Changing a minibinder against a Nocardia DUF1801 protein

The target is a DUF1801 domain-containing protein from Nocardia cyriacigeorgica, or possibly one domain of it.

Target sequence: MTAKPTTVDTYIAGFPDDVRPVLNGLRATIRATLPDAEETIRYDIPTYRLHDHNVVHFAGWKHHISLYPVPEGDAELTRALARYQTGKGTLKFPLGEPIPEELIIRIVTLLAER

The site spans strands and loops. It includes an aromatic patch around Tyr43, Trp61 and Tyr68, a stretch from Thr86 to Thr90 that carries Lys88 and two glycines, and the polar strand residues His64 and Lys92. The binder, a helical protein of 87 residues, meets it mainly through helices 1 and 3.

Starting binder sequence: SSIKDKVYYALFEILLIAKANPNMSKKAAKKMIKKGFKKLDKLSIEEQIEVVENLILDVDTMKEGQDNLKAIEKALKKKLKELKKKQ

The two are predicted to dock like this:
């Protein structure tokens, strides 16, 4: 029985060698965008908090990563997110493609402003 | 930023809890989301319907055979039916 992770380090350590660099890259992008956010684990997944609220979560899966929640934005943002959006509140980014760093920065910035 | 959005995100996090805990019973999951429905009381009936509809879309994409998320979906659909009768 695998213990639930209590840190983002231990969460990422639980993934295969070819997935860990992708997760660490995403982690680094979020931390650079939100240098004042608390990095923690909520709901068994990496979570970034400002003040008294959750800003963004990410999770790794076999073939993709997910990011929660989806920010509201203008029509240009909505078009940019459309290929990644599943349901109302989930973005999925396939592991077989580069993670779109500039889009991640924009997503995380908007979520921090809510 | 709106009260509707804050209520939606609070309930969305219940979906994340259930996703993270696949061994959670159907009964426990149903109880958890039903307790969350009290947060809808701040919203108009129209807003409550919108929030619940969005959560149904989310749980449909997340459930992937998890019985606890299927139970939450069922509770959301029952709530939607009840809300639409009040419209």
């Amino acid at each position: 029985m695998t213990a639930k992770p209590t840190t983002v380090d231990t969460y990422i350590a639980g993934f295969p060698d070819d997935v860990r660099p992708v997760l660490n890259g995403l982690r680094a992008t979020i931390r650079a965008t939100l240098p004042d956010a608390e990095e923690t684990i909520r709901y068994d997944i990496p979570t970034y908090r400002l003040h008294d609220h959750n800003v963004v979560h990410f999770a790794g899966w076999k073939h993709h990563i997910s990011l929660y929640p989806v920010p509201e934005g203008d029509a240009e943002l909505t078009r940019a997110l459309a290929r990644y959006q599943t349901g109302k509140g989930t973005l999925k980014f396939p592991l077989g493609e580069p993670i779109p760093e500039e889009l991640i920065i924009r997503i995380v910035t908007l979520l921090a402003e809510r | 930023s709106s009260i509707k959005d804050k209520v939606y995100y609070a309930l969305f996090e219940i979906l994340l809890i259930a996703k993270a805990n696949p061994n959670m019973s159907k009964k426990a999951a149903k109880k958890m989301i039903k307790k969350g429905f009290k947060k809808l009381d701040k919203l108009s009936i129209e807003e409550q319907i919108e929030v619940v509809e969005n959560l149904i879309l989310d749980v449909d994409t997340m459930k992937e055979g998890q019985d606890n998320l299927k139970a939450i979906e069922k509770a959301l659909k029952k709530k939607l039916k009840e809300l639409k009768k009040k419209q």

However believable they look, all structures and binding effects here are computed, not measured. Each candidate changes the binder and is compared with the current lead, initially the starting design.

1. What do A20G and T61D do? Binder Ala20, in helix 1, rests against target Tyr43 and Asp44, while binder Thr61, in helix 3, touches target Thr86. Prediction: The candidate is superior by the score and becomes the current lead. Gly20 makes a backbone hydrogen bond to target Lys4. Asp61 hydrogen-bonds to target His64, Ser66 and Tyr68 and lies against Thr90 and Lys92. A carboxylate plausibly suits this cluster of donors and positive charge, though the two changes share the credit.

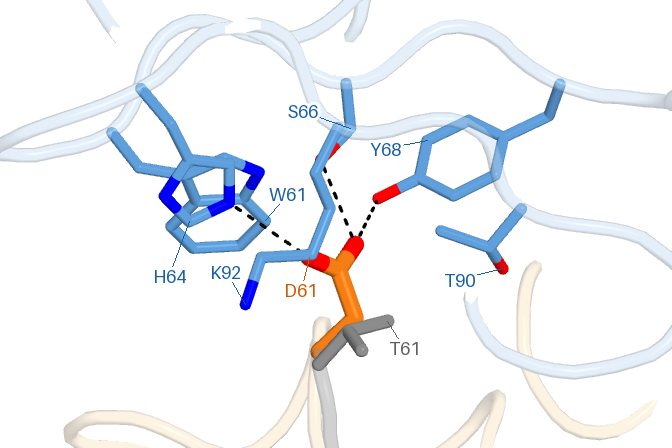
T61D among target Trp61, His64, Ser66, Tyr68, Thr90 and Lys92, with the old binder laid onto the new pose, the old side chain gray, the new one orange and the target's residues blue. Here and below, any dashes link polar atoms that lie close in one sampled model; a bond that most other predictions lack is treated as absent in the text.

2. How do Y8Q and E13Q fare in helix 1? Binder Tyr8 lies against target Lys88 and hydrogen-bonds to the Gly89 backbone; binder Glu13 hydrogen-bonds to target Tyr43. Prediction: Binding is expected to be far weaker, and no reliable pose emerges. Glutamine can still form hydrogen bonds, so the lost ring or the lost charge may be responsible.

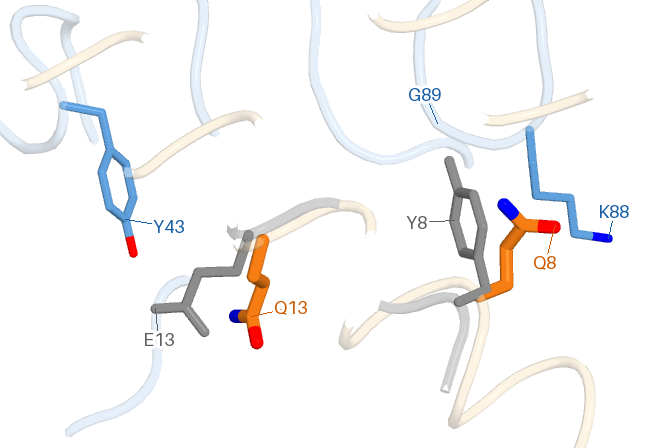
Y8Q and E13Q with target Tyr43, Lys88 and Gly89.

3. What if Y8Q is paired with D61E? This replaces the binder's ring beside target Lys88 and lengthens the acid that bonds to target His64, Ser66 and Tyr68. Prediction: By the score, the pair is far inferior. Gln8 still touches Lys88, but Glu61 trades the polar cluster for contact with target Thr86. The extra methylene may misplace the carboxylate, although the missing ring could also matter.

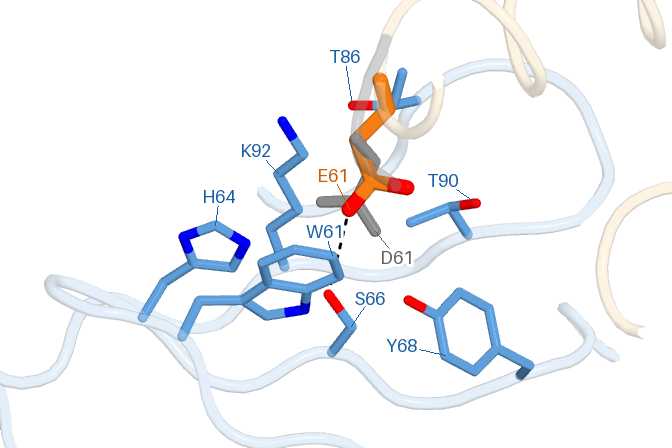
D61E with target His64, Ser66, Tyr68, Thr86 and Lys92.

4. What follows from L16D and K19R? In helix 1, binder Leu16 leans on target Tyr43 and binder Lys19 on target Trp61. Prediction: The candidate is predicted to bind much more weakly and has no dependable pose. Arginine keeps the positive charge, so the likelier culprit is aspartate, which is costly to bury against an aromatic surface.

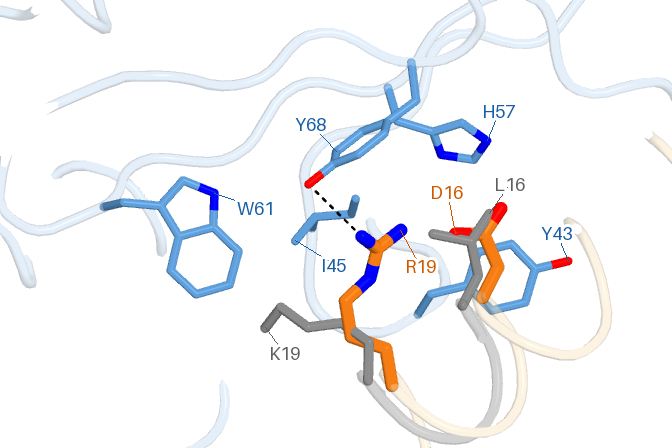
L16D and K19R with target Tyr43, Ile45, Trp61 and Tyr68.

5. Where do L16Q and D61E leave the design? Binder Leu16 offers a nonpolar surface to target Tyr43, and binder Asp61 bonds to target His64, Ser66 and Tyr68. Prediction: The score rates it far inferior, and its placement is uncertain. A polar side chain at the aromatic patch and a longer acid at the polar cluster may disturb both helices at once.

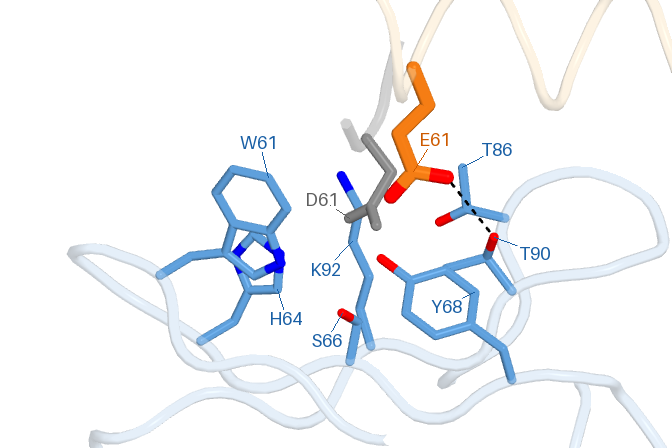
D61E beside target Trp61, His64, Ser66, Tyr68 and Lys92.

6. What is the effect of Y8F with N54D? Binder Tyr8 hydrogen-bonds to the backbone of target Gly89, and binder Asn54, in helix 3, to that of target Lys88. Prediction: Much weaker binding is expected. Both new residues touch Lys88, but neither keeps its hydrogen bond, and binder Asp61 loses its bonds to target His64 and Ser66. Aspartate lacks asparagine's donor group, which may count for more than a charge complementary to lysine.

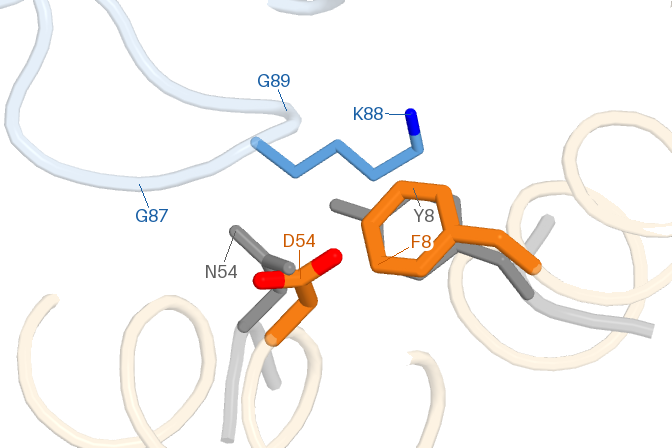
Y8F and N54D with target Gly87, Lys88 and Gly89.

7. How does the binder respond to Y9H, L16I, K19F and L57A? Its Tyr9 touches target Lys88, its Leu16 target Tyr43, its Lys19 target Trp61, and its Leu57 target Thr86 and Gly87. Prediction: This set is far inferior by the score, with no trustworthy pose. Smaller side chains at binder positions 9 and 57 could leave gaps, but no single change can be blamed.

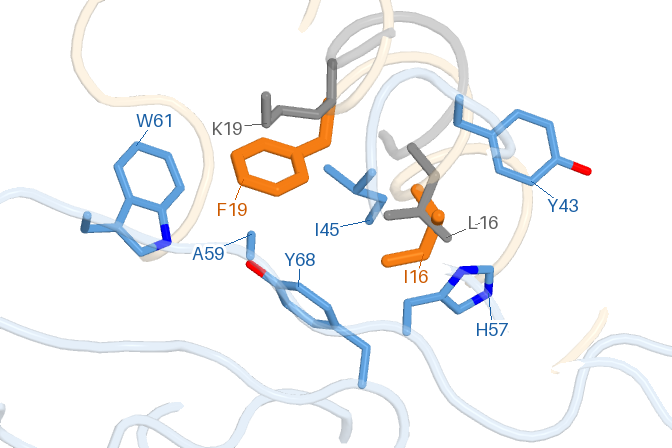
K19F and L16I with target Tyr43, Ile45, Trp61 and Tyr68.

8. What comes of M32L and K78E? Binder Met32, in helix 2, and Lys78, in helix 4, have no lasting contact with the target. Prediction: The candidate is predicted to bind more tightly, and both changes enter the current lead. Neither new residue settles against the target, so contacts do not explain the gain. An effect on the binder's own packing or charge is possible.

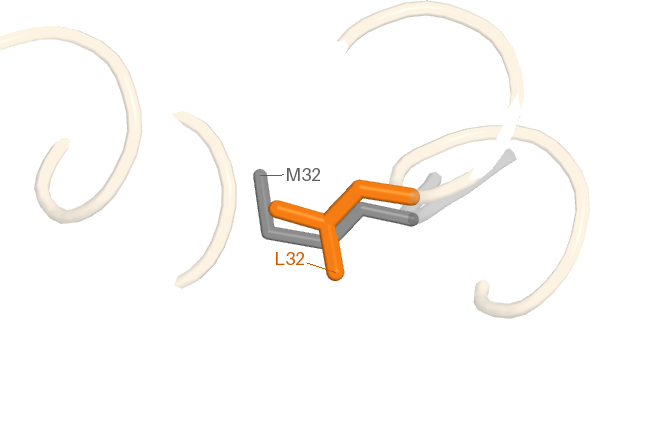
M32L, with no target residue near enough to be drawn.

9. What happens with L16M and D58E? Binder Leu16 meets target Tyr43. Binder Asp58, in helix 3, lies against target Gly87 and hydrogen-bonds to Thr90 and the Gly89 backbone. Prediction: Modelled binding is far weaker. Met16 reaches target Ile45 as well as Tyr43, and Glu58 still bonds to the loop, but binder Tyr8 loses its bond to target Gly89 and binder Phe12 its contact there. The longer side chains may displace their neighbours.

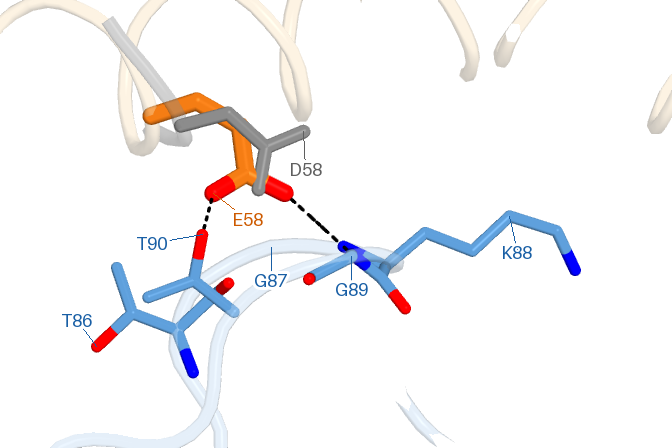
D58E with the target stretch from Thr86 to Thr90.

10. What about Y8W, N54P, D58H and D61R together? Binder Tyr8, Asn54 and Asp58 hydrogen-bond to the target backbone at Lys88 or Gly89, and binder Asp61 sits against target Lys92. Prediction: The result is far inferior by the score and lacks a credible pose. Proline can disrupt a helix, the larger rings may crowd the loop, and arginine brings like charge toward Lys92. Any of these could contribute.

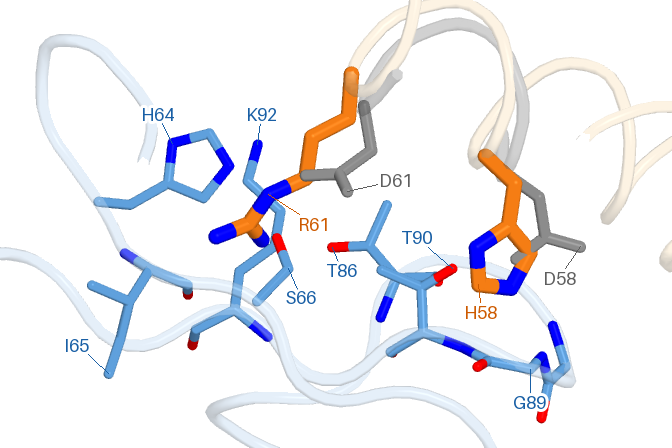
D61R and D58H near target His64, Gly89, Thr90 and Lys92, with the variant laid onto the earlier design's pose.

11. How do L16I and P22S compare with the current lead? Binder Leu16 rests on target Tyr43, while binder Pro22, in a loop, only grazes target Asp44. Prediction: They are expected to make binding much weaker. Ile16 adds contact with target Tyr68, and Ser22 holds no contact. Binder Gly20, Asn54 and Asp61 lose their bonds to target Lys4, Lys88 and His64, respectively. Isoleucine's branching near the backbone may alter how the binder sits, or the loop may miss proline's rigidity.

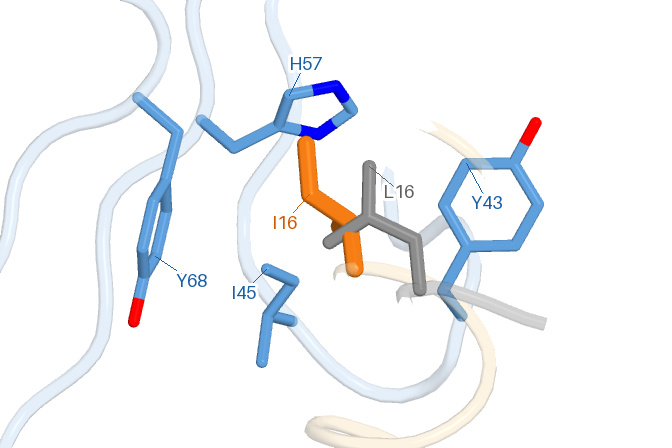
L16I with target Tyr43, Ile45, His57 and Tyr68.

12. What do E13D, I17M, L57D and L69M bring? Binder Glu13 hydrogen-bonds to target Tyr43, which binder Ile17 just brushes. Binder Leu57 covers target Thr86 and Gly87, and binder Leu69, in helix 4, has no regular target partner. Prediction: The score places this candidate as far inferior. The pose moves: Asp13 bonds to target Asn54 and His57, Met17 rests on Tyr43, and Asp57 scarcely reaches Lys88. Binder Asp5 and Asn54 lose their salt bridge and backbone bond to target Lys88. Removing leucine's nonpolar surface may help unseat helix 3.

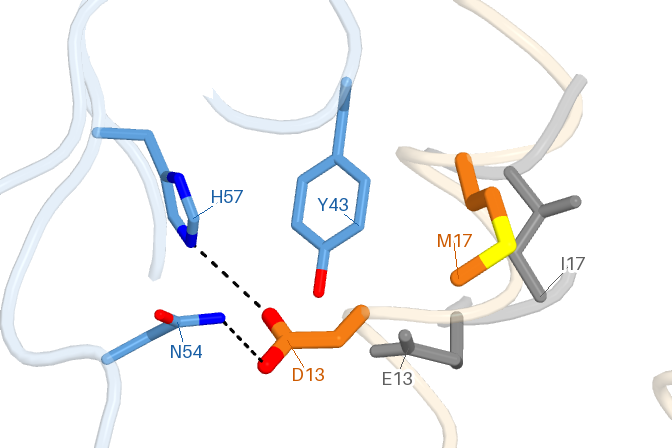
E13D and I17M with target Tyr43, Asn54 and His57.

13. What results from K19F and A71I? Binder Lys19 lies along target Trp61; binder Ala71, in helix 4, makes no sustained target contact. Prediction: The candidate is predicted to bind more weakly. Phe19 touches target Ile45 as well as Trp61, and Ile71 stays off the interface. The added contact does not explain the decline; lysine's charge or flexibility may be useful, or the bulkier Ile71 may strain the binder.

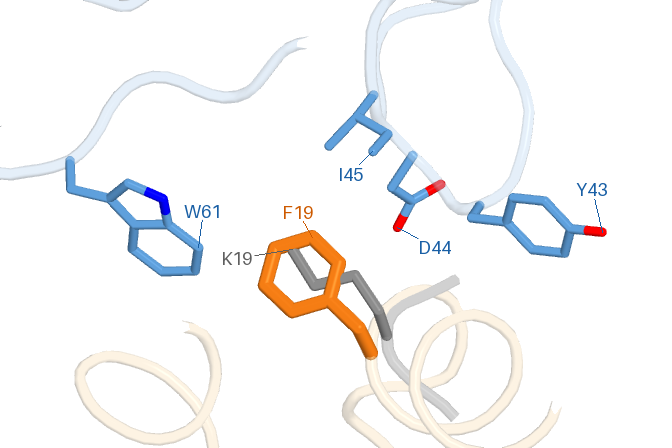
K19F with target Tyr43, Asp44, Ile45 and Trp61.

14. How does the set E13K, K19E, N54V and E64D perform? Binder Glu13 bonds to target Tyr43, binder Lys19 touches target Trp61, and binder Asn54 bonds to the target Lys88 backbone. The binder's loop residue Glu64 skims target Trp61 and Lys62. Prediction: Far weaker binding is computed, without a convincing pose. Two charges are reversed and valine cannot replace asparagine's hydrogen bond, so several causes are plausible.

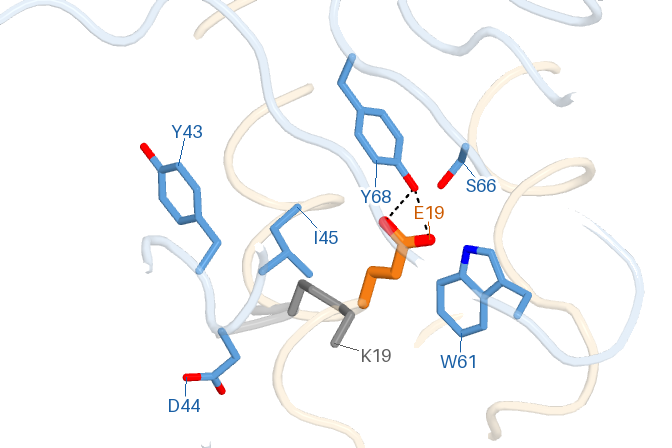
K19E among target Tyr43, Asp44, Ile45 and Trp61.

15. What do Y8N and D58A do? Binder Tyr8 and Asp58 both hydrogen-bond to the backbone of target Gly89, with Tyr8 also lying on Lys88 and Asp58 bonding to Thr90. Prediction: The pair proves far inferior by the score, and the pose is unresolved. Losing the ring and the carboxylate together probably loosens both helices' hold on this loop.

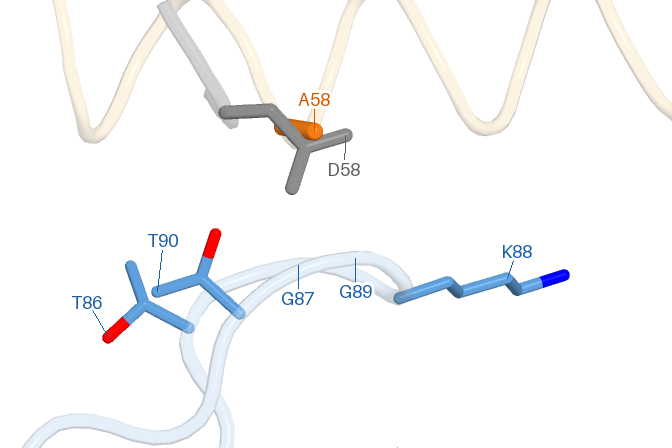
D58A with target Thr86, Gly87, Lys88, Gly89 and Thr90.

16. What if Y8F accompanies L16I? Binder Tyr8 lies over target Lys88 and Gly89, bonding to the latter's backbone, and binder Leu16 touches target Tyr43. Prediction: This combination is expected to bind much more weakly. Phe8 keeps the packing without the bond, and Ile16 again reaches target Tyr68. As in candidate 11, binder Gly20 and Asn54 lose their bonds to target Lys4 and Lys88, which points toward the shared L16I.

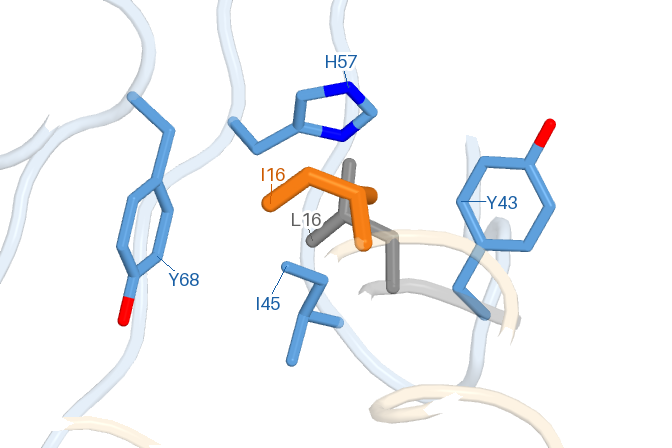
L16I beside target Tyr43, Ile45, His57 and Tyr68.

17. How do E13G and K19F fare? Binder Glu13 hydrogen-bonds to target Tyr43, and binder Lys19 rests against target Trp61. Prediction: The candidate is inferior by the score. Gly13 has no lasting contact, while Phe19 again meets target Ile45 and Trp61. The decline is of the same order as in candidate 13, suggesting that K19F is unhelpful and that the Glu13 bond is not essential to the pose.

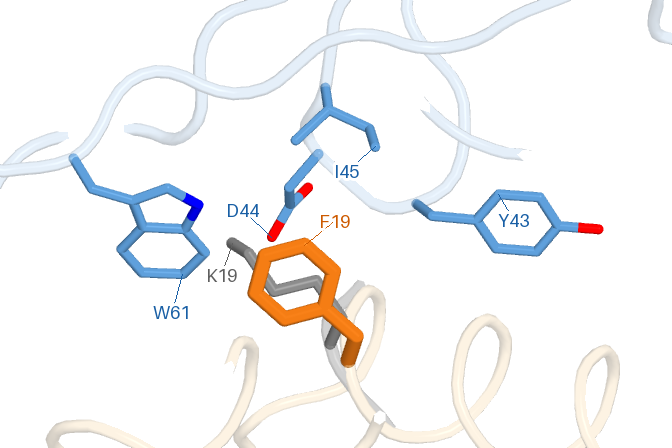
K19F beside target Tyr43, Asp44, Ile45 and Trp61.

18. What is the effect of K4I, Y8F, V59I and E73D? Binder Tyr8 covers target Lys88 and Gly89 and bonds to the Gly89 backbone. Binder Lys4, Val59 and Glu73, in helices 1, 3 and 4, have no persistent target contacts. Prediction: Tighter binding is expected, and all four changes join the current lead. Phe8 keeps the ring contacts, so the hydroxyl appears dispensable here; the other three remain off the interface. Binder Asp58 gains contact with target Gly89. Binder Asp61 now touches target Trp61 but loses Ser66, Tyr68 and Thr90. These shifts do not clearly explain the gain, and no one change can claim it.

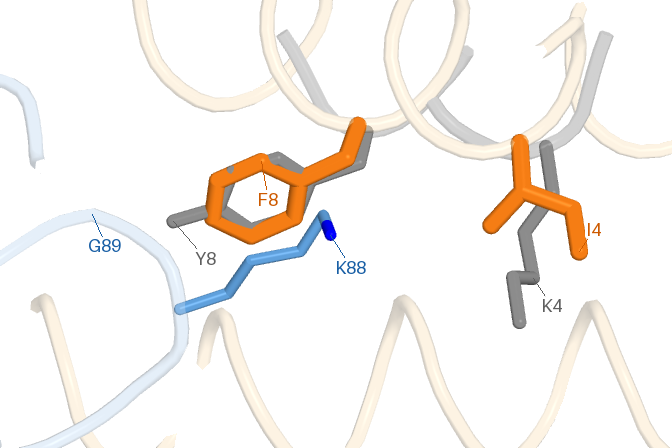
Y8F and K4I, with target Lys88 and Gly89.

Candidate 18 is the best design overall, far superior to the start by the score, with a confidently predicted interface. It carries K4I, Y8F, A20G, M32L, V59I, T61D, E73D and K78E.

Final binder sequence: SSIIDKVFYALFEILLIAKGNPNMSKKAAKKLIKKGFKKLDKLSIEEQIEVVENLILDIDDMKEGQDNLKAIDKALKEKLKELKKKQ

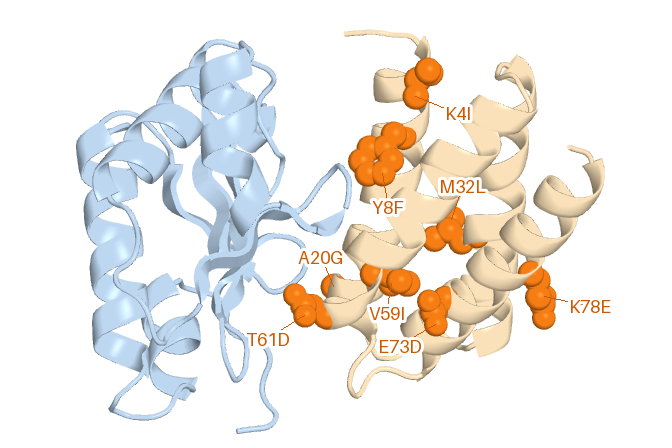
The whole final complex, with the target pale blue, the binder pale orange and the side chains that differ from the start as orange spheres.

What does this target want from a binder? Along its stretch from Thr86 to Thr90, the predictions favor both packing and backbone hydrogen bonds. Helix 1 supplies a phenylalanine or tyrosine ring at position 8, the rings of Tyr9 and Phe12, and an Asp5 salt bridge to target Lys88. Helix 3 supplies the Asn54 amide, nonpolar Leu57 and the short Asp58 carboxylate. Binder position 61 is best served by aspartate, which finally bonds to target His64 and forms a salt bridge with Lys92.

At the aromatic patch, the predictions favor binder Leu16 and Glu13 against target Tyr43, Phe12 and Met62 against target Tyr68, and lysine retained at binder position 19. Binder Gly20 offers its backbone to target Lys4.

The predictions argue against longer acids at binder positions 58 and 61, small polar residues at 8, and every replacement tried at 16, 54 or 57, even those that add contacts. Because the changes came in groups, these preferences remain inferences.